# A minibinder against a conserved protein from Tepidicaulis marinus

The binder covered an exposed strand of a conserved protein from Tepidicaulis marinus, together with the helical surfaces flanking it. Every structure and effect described here was computed with a prediction model rather than measured.

Target sequence: MKTLNVRVTSRAGVKAGVLKAMKNAQSGKKVGAKPLLTFSSYEDMHRVLAPARLQIVAALAGKGALSIREVARRLGRDVKGVHTDITRLINAGVIDRTEEGVSFPYDQLHMEVDIGAAA

Starting binder, 91 residues: MSEREEELLRLLIELRDNGEAAEVVFEALYLGYPDLSEEAVERAAEALMEALRRSGYEDPSSEFNPEDFGILVIRYRRNGEEYLLGVNIGR

In silico complex, binder last:
């Protein structure tokens, strides 16, 4: 199962995570690479993955490639608006353009938001 | 480049030598620099791609569209699998 991981985390949380990962590497523990899209704030993540764009992802999941017009038809949305959203999702690495149309090349999108106290 | 950008690049080089997961390296880049200059983005992408090659990943490439959402996207491969790291570094 292939998952696109979307993460919102604080600067302090990433610094702590980096230090932990360095200690794990020194002990021989490995952390495998995985598809990841990260943001420093919920607001920035929401700008990219607003509900309307997430509905495009949901419409593509498990459907292979669809034309932009077919995505718009399934969502009951204006084609020009869907085209704009799809272009933005492609630029963000969320969906792919292929010869057969656009696709979401993962089985699921997983979102994780870390909000923590400063100290 | 700023002192913060130089510190991030040193951290990336250090993580490269340990074979760290690309996710951890990308998170270090992301949270050290909320407002990276285009030069710093290019240098960080080059360092990250070199770290990926040294860790046995293949064909790394980068894409950055600052006029859209400002997301740096790194694509790379290992054992026929494709991977993606995307970091929002725009303002």
């Amino acid at each position: 199962m292939k998952t696109l991981n979307v993460r919102v985390t604080s600067r302090a949380g990433v610094k702590a995570g980096v230090l932990k990962a360095m200690k794990n590497a020194q002990s021989g523990k490995k952390v495998g690479a995985k598809p990841l899209l990260t943001f420093s704030s919920y607001e920035d993540m929401h700008r990219v993955l607003a509900p309307a764009r997430l509905q495009i992802v949901a419409a593509l999941a498990g459907k292979g490639a669809l034309s932009i017009r077919e995505v718009a038809r399934r969502l009951g949305r204006d084609v020009k608006g869907v085209h704009t959203d799809i272009t933005r999702l492609i630029n963000a690495g969320v969906i792919d353009r292929t010869e057969e149309g656009v696709s979401f090349p993962y089985d699921q999108l997983h979102m994780e938001v870390d909000i923590g106290a400063a100290a | 480049m700023s002192e913060r950008e130089e510190e991030l690049l040193r951290l990336l080089i250090e993580l490269r030598d340990n074979g760290e997961a690309a996710e951890v390296v990308f998170e270090a880049l992301y949270l050290g620099y909320p407002d990276l200059s285009e030069e710093a983005v290019e240098r960080a992408a080059e360092a990250l791609m070199e770290a990926l090659r040294r860790s046995g990943y293949e064909d790394p490439s980068s894409e950055f569209n600052p006029e859209d959402f400002g997301i740096l996207v790194i694509r790379y491969r290992r054992n026929g699998e494709e991977y993606l790291l995307g970091v929002n570094i725009g303002r």

The binder's third strand paired with the backbone of target Leu36 and Thr38. On one side, its first two helices rested against target Val14, Val18, Ala21 and Met22. On the other, a loop and its second strand met target Arg47, Val48, Arg88, Asn91 and Ala92. Each variant was made from the running best and compared with it.

## The binder's sheet

Combining A21L, A22N, Y83A and G86F lowered predicted affinity sharply. Binder Ala21 and Ala22 had lain near target Val31 and Ala33, Tyr83 had rested on target Pro35, and Gly86 had paired with the target strand. The variant could not be placed reliably, and no single mutation can be blamed.

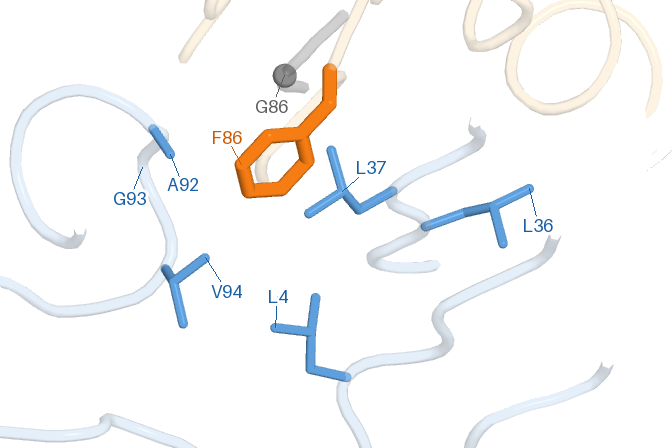
G86F near target Leu36, Leu37 and Ala92, with the old side chain in gray, the new one in orange and target residues in blue. Here and below, any dashes link polar atoms that lie close in one sampled model; the text counts only contacts that most of the models share.

With Y83R alone, predicted affinity decreased. This third-strand tyrosine had packed against target Pro35, and the variant's binding mode was uncertain. An aromatic ring may suit the proline better than a flexible, charged side chain does.

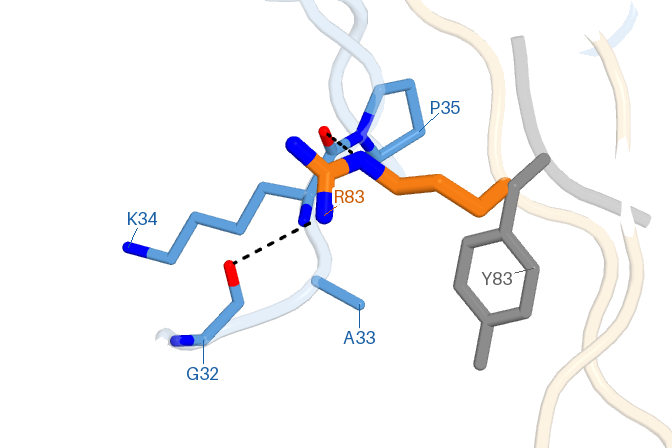
Y83R beside target Ala33, Lys34 and Pro35.

R75I, in the second strand, gave a much lower predicted affinity and no dependable model of the complex. The arginine had only grazed target Gly93 and Asp96, so its contacts do not explain so large a loss.

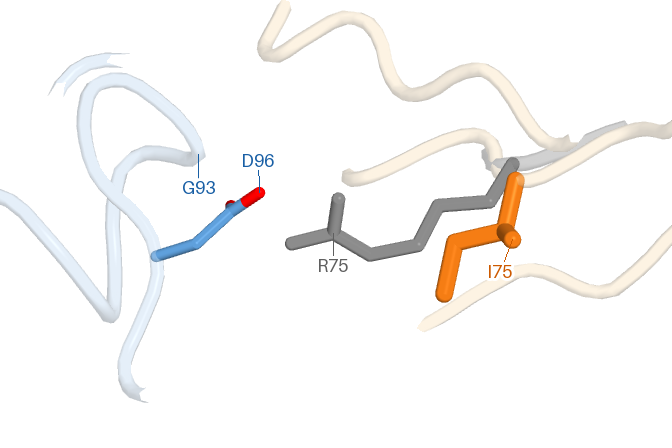
R75I near target Gly93 and Asp96, with the variant superimposed on the earlier design's pose.

## The second helix and the loop

G32L increased predicted affinity and became the running best. The glycine, in the second helix, had made no persistent contact. Leucine packed against target Arg11 and Val14, and its backbone hydrogen-bonded to Arg11, while several nearby contacts rearranged. It probably covered exposed nonpolar surface, and may also have steadied the helix.

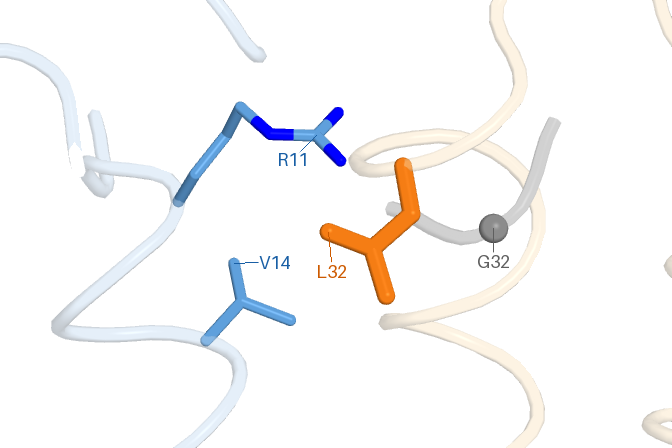
G32L beside target Arg11 and Val14.

Predicted affinity was lower with D68E. The loop aspartate had packed against target Arg88 and Asn91, forming a salt bridge with the former and a hydrogen bond with the latter. Glutamate retained only the packing on Asn91, suggesting that the same charge on a longer side chain was poorly positioned.

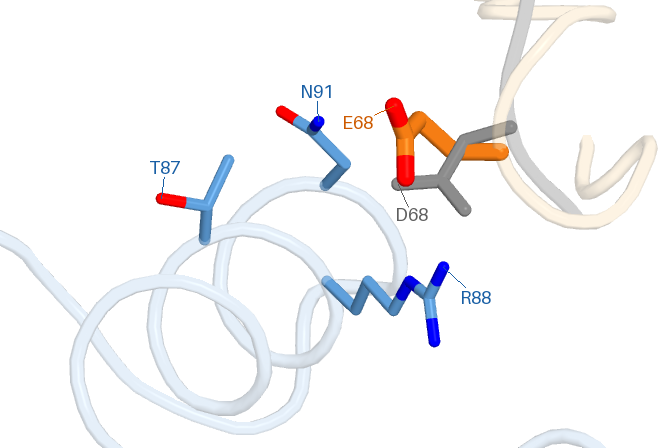
D68E beside target Arg88 and Asn91.

E27Q left predicted affinity essentially unchanged, and the glutamate was kept. From the second helix, it had formed a salt bridge with target Arg7 and a hydrogen bond with Thr38, whereas glutamine only brushed target Leu36 and Thr38. Those polar bonds apparently added little net benefit.

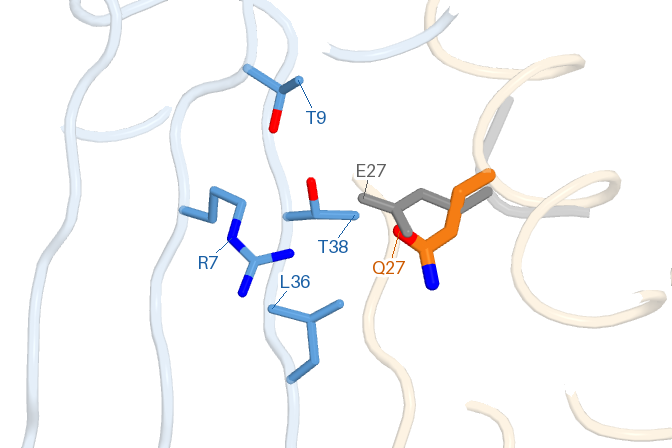
E27Q near target Arg7, Leu36 and Thr38.

## The paired strand and its surroundings

Together, Y57M, F69M, R78D and G86L caused a large decrease in predicted affinity, with no reliable placement. In the binder's loops, Tyr57 had touched target Ala33, and Phe69 had lain among target Arg47, Val48, Arg53 and Arg88. Binder Arg78 had no regular partner. Losing aromatic packing or crowding the strand pairing at position 86 could each have contributed.

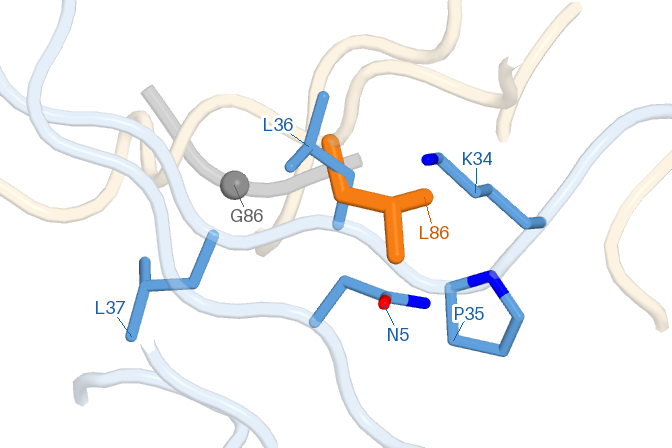
G86L near target Pro35, Leu36 and Leu37, with the variant superimposed on the earlier design's pose.

L84W decreased predicted affinity. Tryptophan kept the third strand's backbone pairing with target Leu36, added packing on target Leu4, Pro35, Leu37 and Gly93, and hydrogen-bonded to target Tyr106. However, binder Glu27, Tyr57 and Asn65 lost packing contacts elsewhere, so accommodating the rigid ring may have disturbed the wider fit.

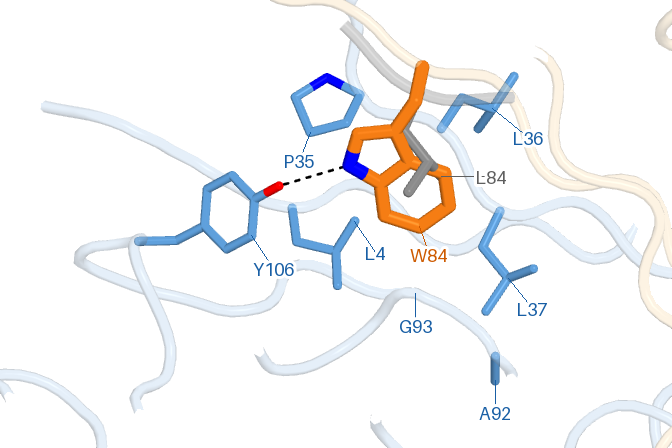
L84W among target Leu4, Pro35, Leu37, Gly93 and Tyr106.

The variant carrying V24P, L31T, D68K and R78W had a far lower predicted affinity and an unresolved binding mode. Binder Val24 had packed on target Gly17, Val18 and Ala21, and binder Leu31 on target Val14, Phe39 and Ser40. Proline can break a helix, and lysine at 68 would face target Arg88 with a like charge, but neither effect was isolated.

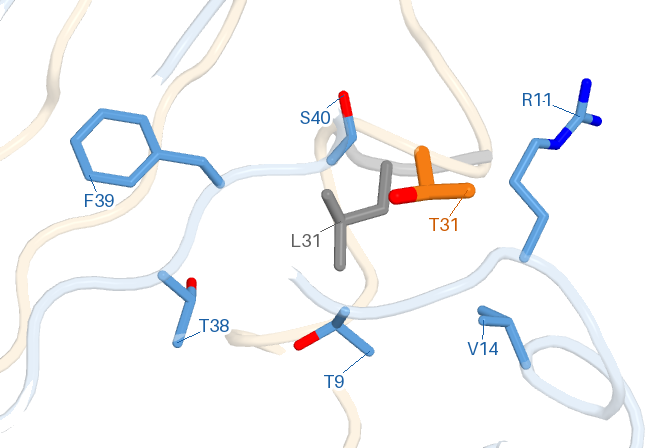
L31T near target Val14, Phe39 and Ser40.

For V25K, E27D, N65H and Y83Q together, predicted affinity was lower. Binder Lys25 lost the valine's glancing contact with target Val18, Asp27 kept the salt bridge to target Arg7 but not the bond to Thr38, and His65 still touched target Asn91. Binder Gln83 only skimmed target Ala33 and Lys34, where tyrosine had packed. Binder Leu32 also lost its contacts, leaving several possible causes.

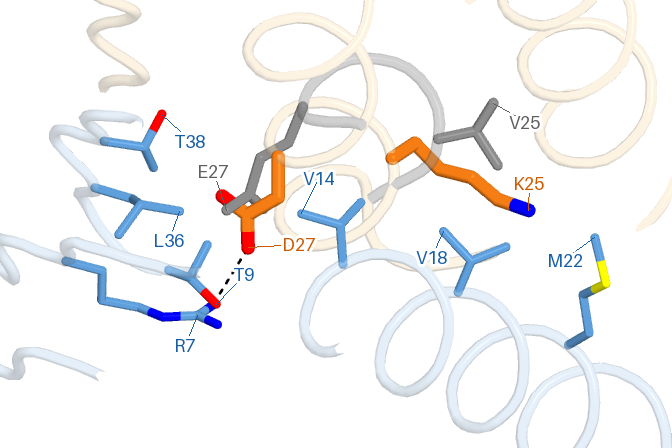
E27D and V25K near target Arg7, Val18 and Thr38.

## The loop and the helical contacts

D68A lowered predicted affinity. Like glutamate, alanine still touched target Asn91 but lost the hydrogen bond to it and the salt bridge to target Arg88. The two results suggest that this site depends on a carboxylate held at the length of aspartate.

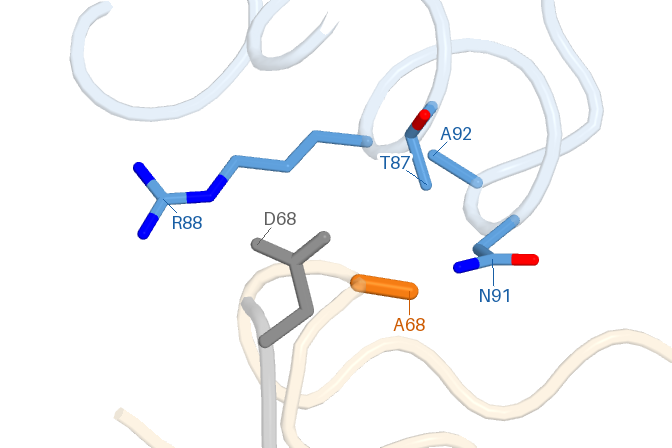
D68A beside target Arg88 and Asn91.

Predicted affinity fell steeply with L11P, V25Y, F69W and R75Q. Binder Trp69 kept the phenylalanine's partners and added contacts with target Ala92 and the Arg47 backbone, while Tyr25 and Gln75 contributed little contact. The binder shifted, and its first helix, now containing Pro11, largely lost its packing on target Met22. Helix distortion is one plausible, untested cause.

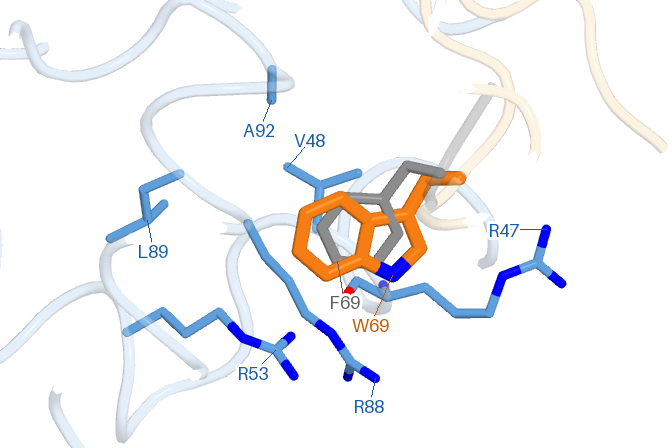
F69W among target Arg47, Val48, Arg53, Arg88 and Ala92.

Y30R, L31Q, N65Q and G86I likewise gave a much lower predicted affinity, and the complex could not be modelled with confidence. Binder Tyr30 had lacked a stable contact, Leu31 had covered target Val14, Phe39 and Ser40, and Asn65 had touched target Asn91. Every bulky replacement of binder Gly86 had now coincided with a large loss, although always alongside other mutations.

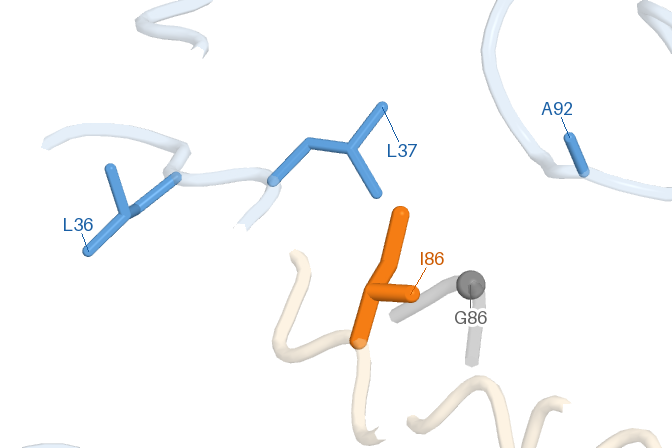
G86I near target Leu36, Leu37 and Ala92.

## The edges of the strand pairing

With E82Y, predicted affinity decreased. This third-strand glutamate had made a backbone hydrogen bond with target Lys2, which tyrosine only grazed. Losing that bond, or a negative charge near the lysine, may account for the decrease.

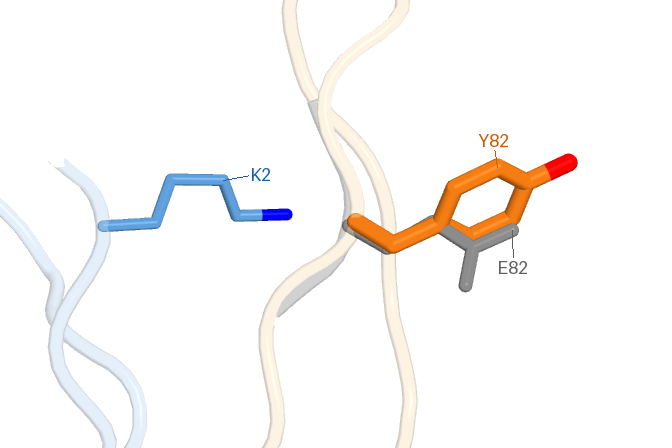
E82Y beside target Lys2.

E27D on its own also lowered predicted affinity. Aspartate preserved the salt bridge to target Arg7 but lost the hydrogen bond and packing with target Thr38, and binder Val87 lost its contact with that threonine too. Because glutamine had been tolerated, side-chain length seems to matter more here than charge.

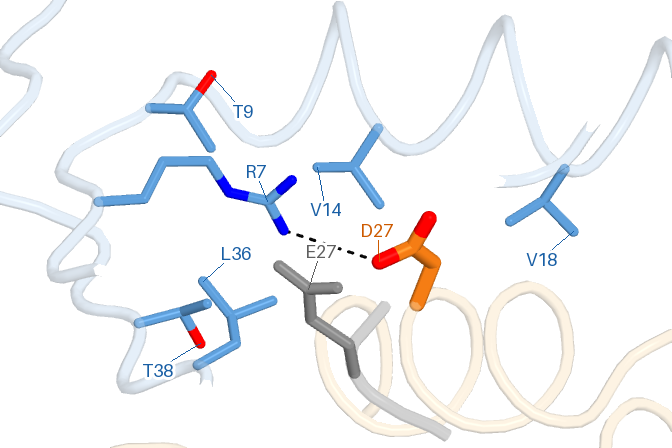
E27D near target Arg7 and Thr38.

Predicted affinity was lower for E23D, in the second helix. Neither side chain held a lasting contact with the target, so the contacts offer no explanation. Aspartate's weaker preference for helices is one possibility.

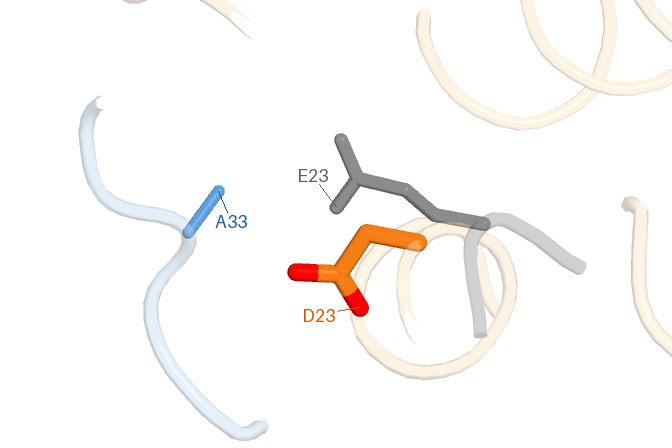
E23D near target Ala33.

L84R increased predicted affinity, and the variant became the running best. Like tryptophan, arginine kept the pairing with target Leu36, packed on target Leu4 and hydrogen-bonded to Tyr106. It also formed a salt bridge with target Asp96 and a hydrogen bond to the Gly93 backbone, while binder Arg75 gained its own bridge to Asp96. A flexible, positive side chain appears to suit this partly acidic site.

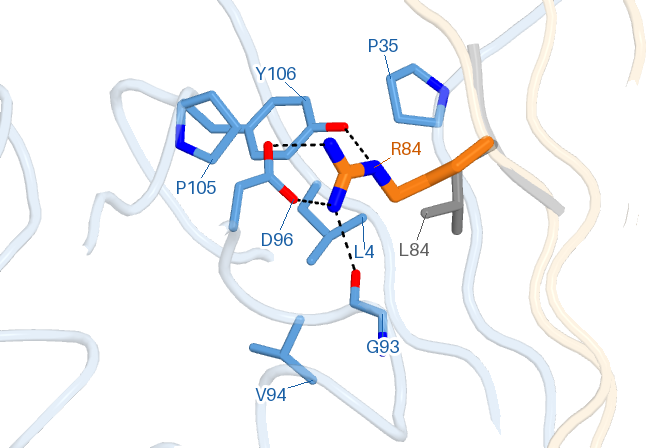
L84R among target Leu4, Gly93, Asp96 and Tyr106.

The combination of V24A, L29I, Y30L and R75Y raised predicted affinity greatly and was carried forward. Binder Ala24 touched the target helix more lightly than valine had, and neither Ile29 nor Leu30 made a persistent contact. Binder Tyr75 gave up the salt bridge and only brushed target Ile90, Gly93 and Asp96. Binder Glu27 regained its hydrogen bond to target Thr38, but the contacts do not explain a gain this large, and no mutation can be credited alone.

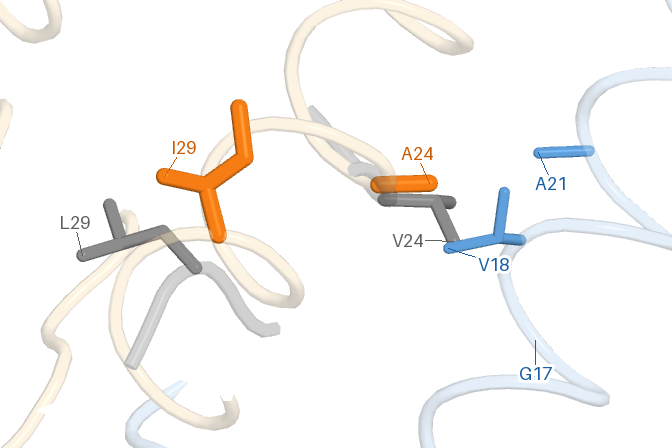
V24A and L29I, with target Gly17, Val18 and Ala21.

## The resulting interface

This last variant was the best overall, carrying V24A, L29I, Y30L, G32L, R75Y and L84R. Its interface was modelled with confidence, and its predicted affinity was far higher than that of the starting binder.

Final binder: MSEREEELLRLLIELRDNGEAAEAVFEAILLLYPDLSEEAVERAAEALMEALRRSGYEDPSSEFNPEDFGILVIYYRRNGEEYRLGVNIGR

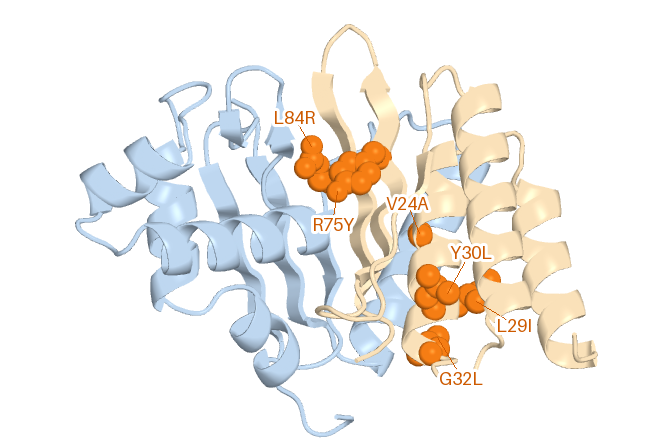
The final complex, with the target in pale blue, the binder in pale orange and side chains that differ from the start as orange spheres.

The predictions favor a binder strand that pairs with target Leu36 and Thr38 through positions 84, 86 and 88. Along it, they favor arginine at 84 reaching target Asp96 and Tyr106, tyrosine at 83 against target Pro35, and glutamate at 82. Glycine at 86 looks safest, although it was never changed alone.

On the flanks, the predictions favor leucine at binder position 32 against target Arg11 and Val14, aspartate at 68 facing target Arg88 and Asn91, and glutamate or glutamine at 27 near target Thr38. Binder Phe69 packed on target Arg47, Val48, Arg88 and Ala92 in the best design, but was not tested separately. The predictions argue against tryptophan at 84, isoleucine at 75, aspartate at 23 or 27 and a longer or uncharged side chain at 68, and, less conclusively, against bulk at 86 and proline within the helices.